A minibinder against a Legionella HEPN domain protein

The starting design is a helical minibinder of 93 residues, modelled against a RiboL-PSP-HEPN domain-containing protein from Legionella pneumophila.

Target sequence: MSQNLDQSLSDMSEEEQISYMEDWFRDNYEDPAQECPYAEGEYIYIYGGPYDAYEELEGQFSDEVPERLITQLADKLSLECYNWSGKEVPSKIFDYIEPNPEYYEDFRNNLNMIEKIADLQFDEDVRLHTLKLLYINVITALETYLSEAFTTLINSNPIYKRQFLEKNKDFNERKLPISNIYKQYEAIDDYIKQYLSDLLWHRLEKIEKLYLAAFNLHFSENKQPILYAIHMRHDLVHRGGKDKDGNILVITKNDVIDLTKSVRLFGIHLYSQLTSLNQSN

Starting design: MNFREFLKRAAKLINEAFKQLMKMLKIQLKYSGKTEEEFEELFEDFDPEDEFDLDEYQDELDAIDDEKEKRRARRKFKRKLYSFMRKLFERLQ

The binder's fifth helix runs from the target's acidic E55–D63 stretch across its Y47–Y51 loop. The second helix lies against target I44, while the acidic middle of the binder faces target K169, R203, H234 and H238. All structures and binding outcomes here are computed, and none is measured. Each candidate is built from the running best, initially the starting design.

Consider first R75N. In the fifth helix, binder R75 packs against target E55, E56 and G59 and forms a salt bridge with E56. The candidate's predicted affinity is sharply lowered, and no reliable pose emerges. Asparagine is short and neutral, so it probably cannot serve this acidic patch.

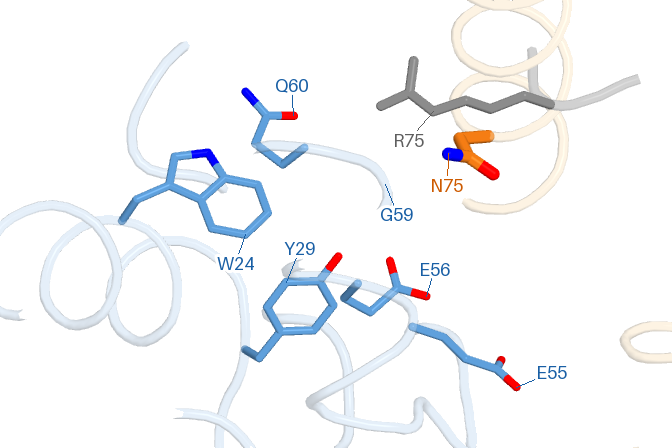
R75N near target E55, E56 and G59, with the old side chain gray, the new one orange and target residues blue. In every panel, a dashed line is a polar contact in that particular model; a bond that most other predictions lack is treated as absent in the text.

The next candidate combines D50E and Y82K. Binder D50, in a loop, pairs with target R203 and touches K206. Binder Y82, in the fifth helix, lies along target G48 to Y51 and hydrogen bonds to the P50 backbone. For predicted binding, the pair is strongly detrimental, and the complex cannot be placed with confidence. Glycines leave backbone exposed for a flat ring to cover, so losing tyrosine is a plausible cause, though D50E may contribute.

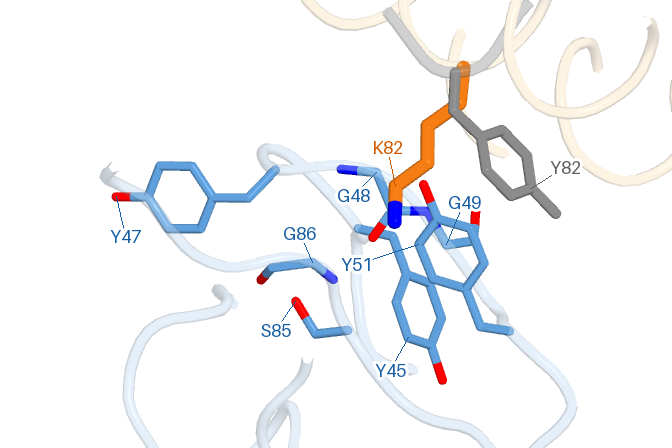
Y82K, with the variant laid onto the earlier pose, near target Y47, G48, G49 and Y51.

R72K alters a fifth-helix arginine that hydrogen bonds to target S62 and pairs with D63. It seems to leave modelled complex formation unaffected. Lysine keeps the salt bridge and loses the hydrogen bond, suggesting that charge is enough here. The running best keeps R72.

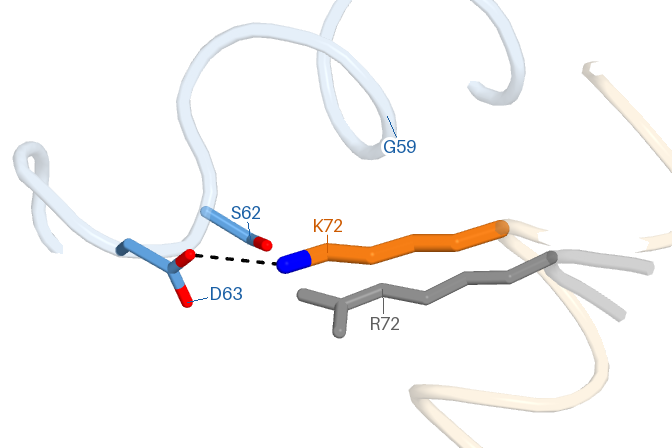
R72K beside target G59, S62 and D63.

R75Y returns to the binder arginine lying against target E55, E56 and G59. Predicted binding moves steeply downward, with no dependable pose. Tyrosine has bulk that asparagine lacks, but both are neutral, which points to a need for positive charge.

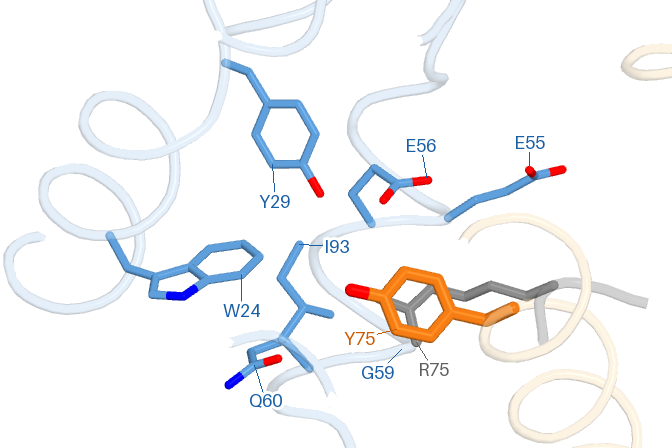
R75Y near target Y29, E55, E56, G59 and Q60.

D45N changes the third-helix aspartate that packs and pairs with target K169. Given this substitution, predicted binding drops steeply and the pose becomes uncertain. An amide has nearly the shape of the acid, so the missing charge is the likely cause.

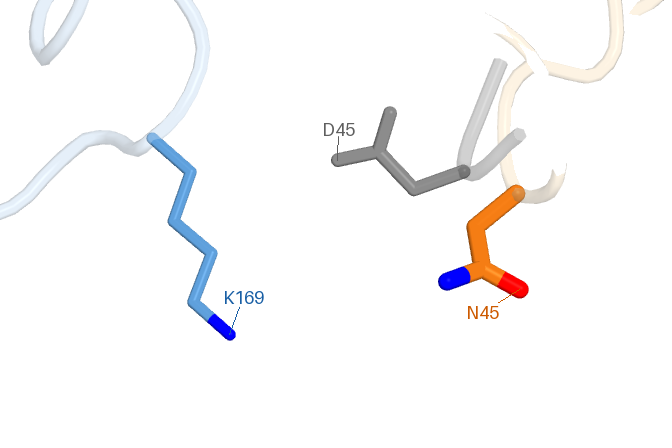
D45N beside target K169.

E56K acts on the binder's own E56, which rests on target H238 from the fourth helix. It makes the predicted interaction much weaker, without a trustworthy pose. Target R233 and H234 lie in the same region, so a positive side chain is probably unwelcome.

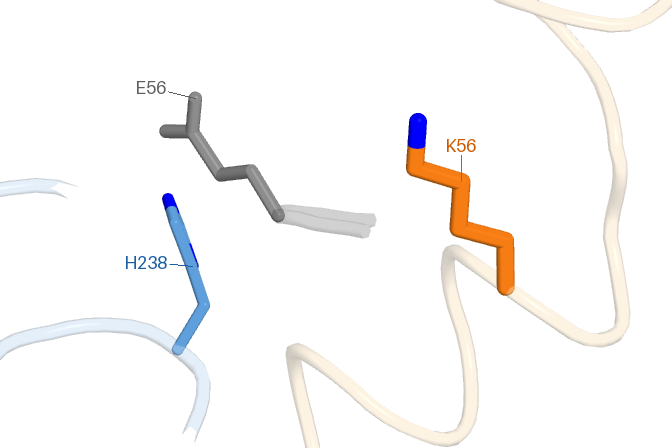
E56K, with the variant laid onto the earlier pose, near target H238.

Consider E90D, where the binder's glutamate, late in the fifth helix, forms a salt bridge with target R174. Predicted affinity is lowered, and no clear pose results. Aspartate retains the charge but is one carbon shorter, so reach may matter. The starting design remains the running best.

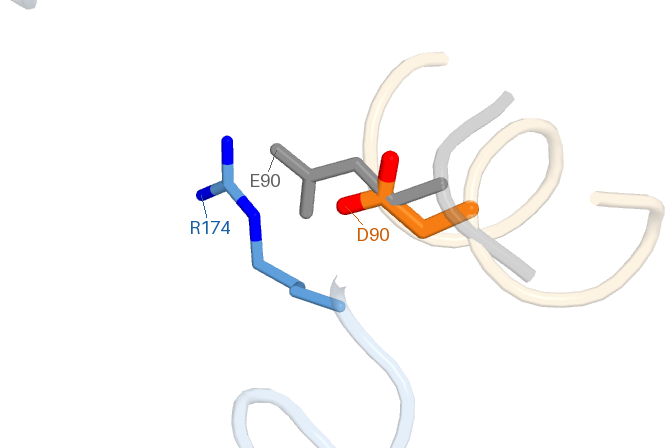
E90D beside target R174.

Q28Y and R79H come together. Binder Q28, in the second helix, has no steady target contact, while R79, in the fifth, hydrogen bonds to target Y29 and pairs with target E56. For predicted binding, the combination is strongly beneficial, and it becomes the running best.

Binder Y28 now packs on target I44. Binder H79 settles among target Y29, Y51, I93 and F94 and hydrogen bonds to E56. Nearby, binder R75 gains contacts with target Q60 and F94. A compact polar ring plausibly suits this aromatic pocket with an acid at its edge, while tyrosine covers more hydrophobic surface. Neither substitution can take the credit alone.

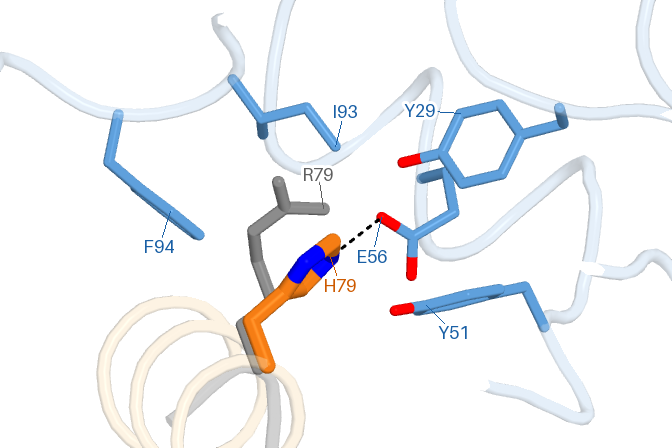
R79H among target Y29, Y51, E56, I93 and F94.

E90A trims the binder glutamate that packs and pairs with target R174. Relative to the new running best, it seems to disfavor complex formation in the model. Alanine only grazes R174, and binder D47 and D50 lose their salt bridges to target R203. Together with E90D, this suggests that the position needs an acid of sufficient length.

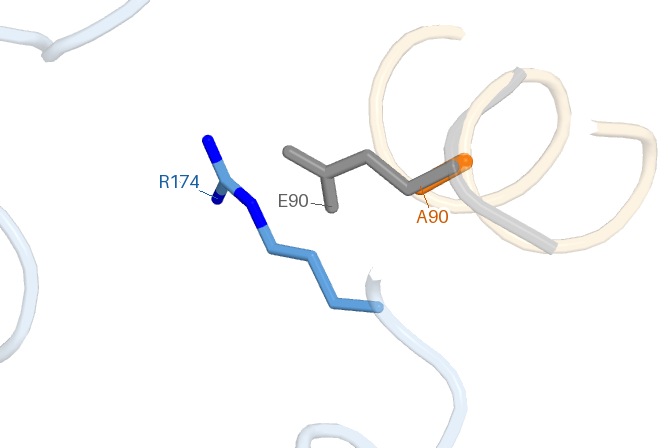
E90A beside target R174.

F18Y and Y31M both lie in the second helix. Binder F18 makes no steady target contact, whereas Y31 packs on target A39 and E40 and hydrogen bonds to E40. Predicted binding shows no clear movement. Y18 stays off the target and M31 merely brushes target I46. Binder K30 loses its bridge to target E40, but M24, I27 and Y28 gain contacts with target I46, perhaps in compensation. The pair is not kept.

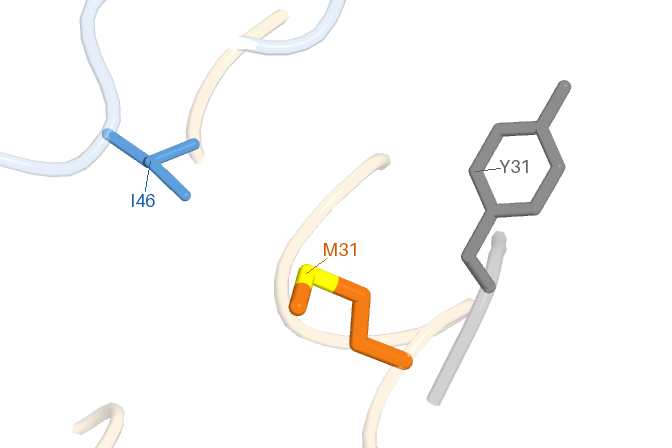
Y31M near target I46, with the old binder laid onto the new pose.

Next come E49W and S83F. Binder E49, in a loop, hydrogen bonds through its backbone to target R203, and S83, in the fifth helix, hydrogen bonds to target D198. Given both, predicted binding stays level. W49 preserves the backbone bond, which needs no particular side chain, and F83 packs on target Y191, Q194 and Y195. The new packing may simply offset the lost serine bond and a lost bridge from binder D47 to target R203. Neither substitution is carried forward.

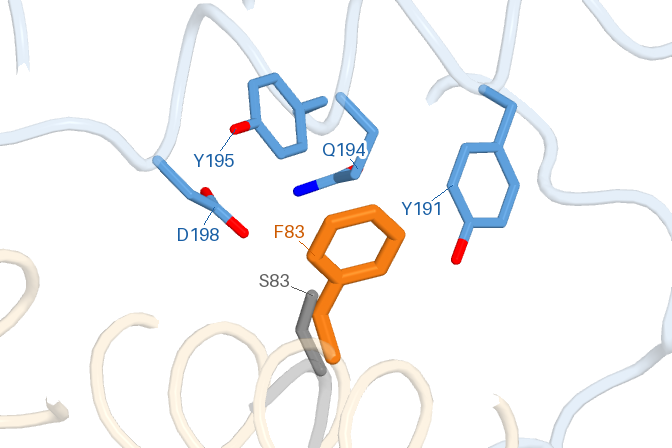
S83F among target Y191, Q194, Y195 and D198.

H79R is joined by R86Q. Binder H79 occupies the aromatic pocket, and R86, further along the helix, packs on target Y47 and E88 and hydrogen bonds to the backbone of target K87 and E88. The pair makes the predicted interaction much weaker. R79 has only glancing contact with target Y51 and I93, and Q86 still touches Y47 but loses the backbone bonds. Either loss could account for the result.

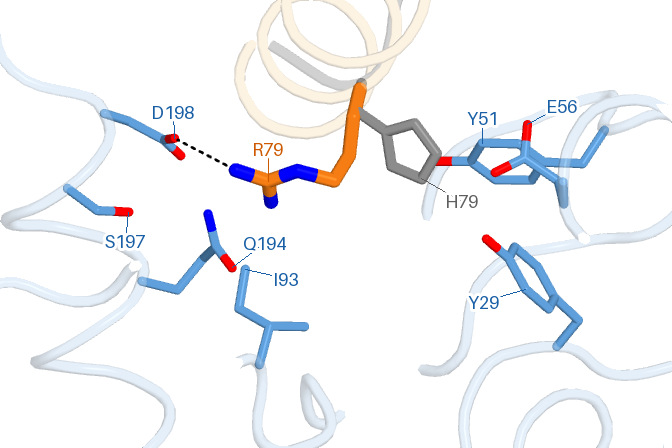
H79R near target Y29, Y51, E56 and I93.

Consider K23H with R91H. Binder K23, in the second helix, packs and pairs with target E42, and R91, near the binder's end, pairs with target D170. Predicted affinity is lowered. H23 offers E42 only a hydrogen bond, and H91 has no lasting contact. Histidine is shorter and mostly neutral, which probably suits these acids less well, though the two effects cannot be separated.

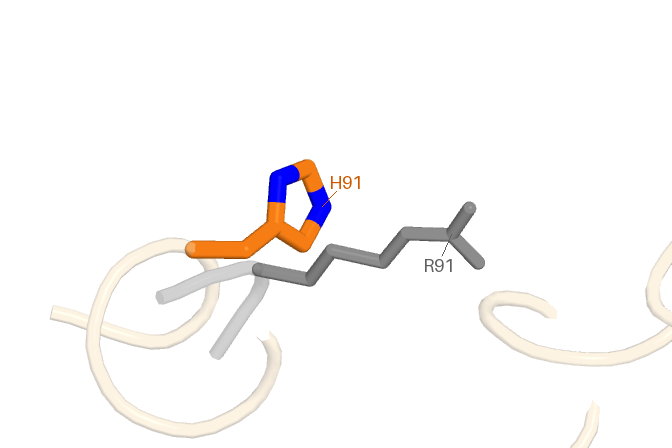
R91H, with the old binder laid onto the new pose and no target residue close enough to draw.

H79L and F89W alter the pocket histidine and a fifth-helix phenylalanine that packs on target I44 and I46. For predicted binding, they are strongly detrimental. L79 touches target Y51 and F94 but loses Y29 and the bond to E56, and W89 retains only I46. Hydrophobicity alone may not satisfy the pocket, or tryptophan may fit the isoleucines poorly.

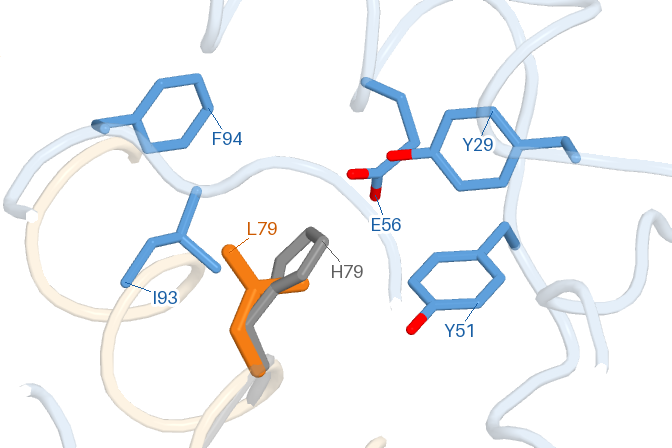
H79L among target Y29, Y51, E56, I93 and F94.

K23R changes only the binder lysine paired with target E42. It seems to favor complex formation in the model, and becomes the running best. Arginine keeps the same packing and salt bridge, while binder I27 gains contact with target E40 and binder E51 with target D198. Its broader charged group may engage E42 better, but the contacts do not clearly explain the gain.

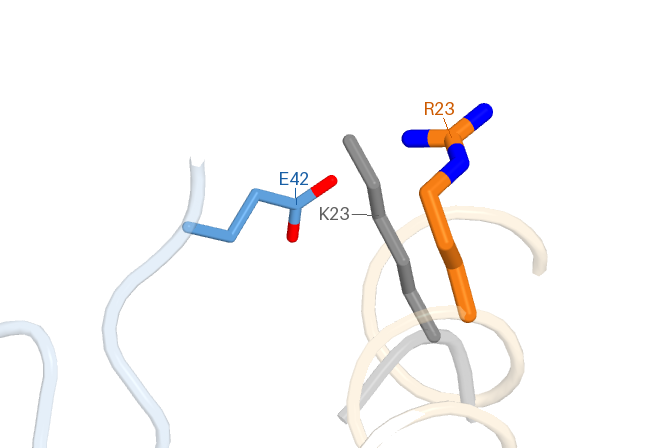
K23R beside target E42.

Y28F and Y82R replace two binder tyrosines, Y28 on target I44 and I46, and Y82 along target G48 to Y51. Predicted binding moves steeply downward. F28 has no stable contact, and R82 leaves the tyrosine's site to hydrogen bond with the backbone of target Y47, K87 and V89. As with Y82K, losing the ring is a plausible cause, but both candidates carry a second substitution.

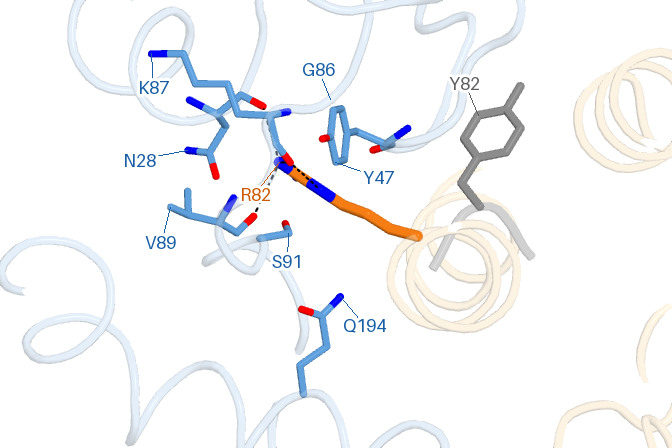
Y82R near target Y47, G86, K87 and V89.

The best design overall carries K23R, Q28Y and R79H. It has a confidently modelled interface and is predicted to bind far better than the start.

Final design: MNFREFLKRAAKLINEAFKQLMRMLKIYLKYSGKTEEEFEELFEDFDPEDEFDLDEYQDELDAIDDEKEKRRARRKFKHKLYSFMRKLFERLQ

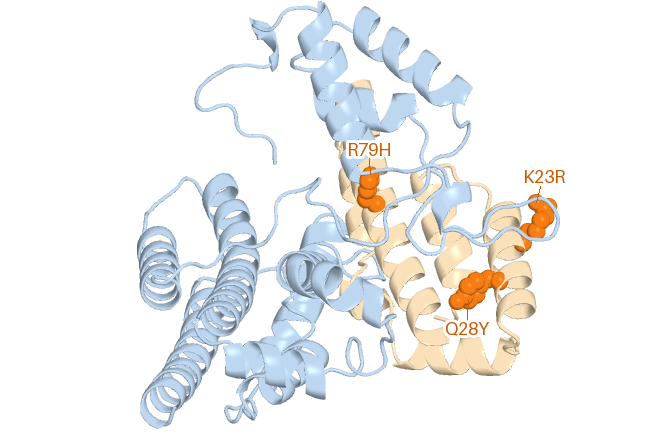
The final complex, with the target pale blue, the binder pale orange and the side chains that differ from the start as orange spheres.

The predictions favor a binder that matches this target's charges patch by patch. Single substitutions support arginine at binder position 75 against target E56, arginine at 23 against target E42, aspartate at 45 against target K169 and glutamate at 90 against target R174. At binder position 72, lysine and arginine appear about equal.

They also favor rings on the target's nonpolar surfaces, although that evidence comes from paired substitutions. The favored binder residues are H79 in the aromatic pocket, Y82 over the glycine-rich loop, and Y28 and F89 on the target's I44–I46 stretch, with R86 bonding to the target backbone nearby. The changes to avoid are neutralizing binder position 45 or 75, shortening 90, reversing the charge at 56 and, less certainly, exchanging the rings at 79 and 82 for flexible side chains.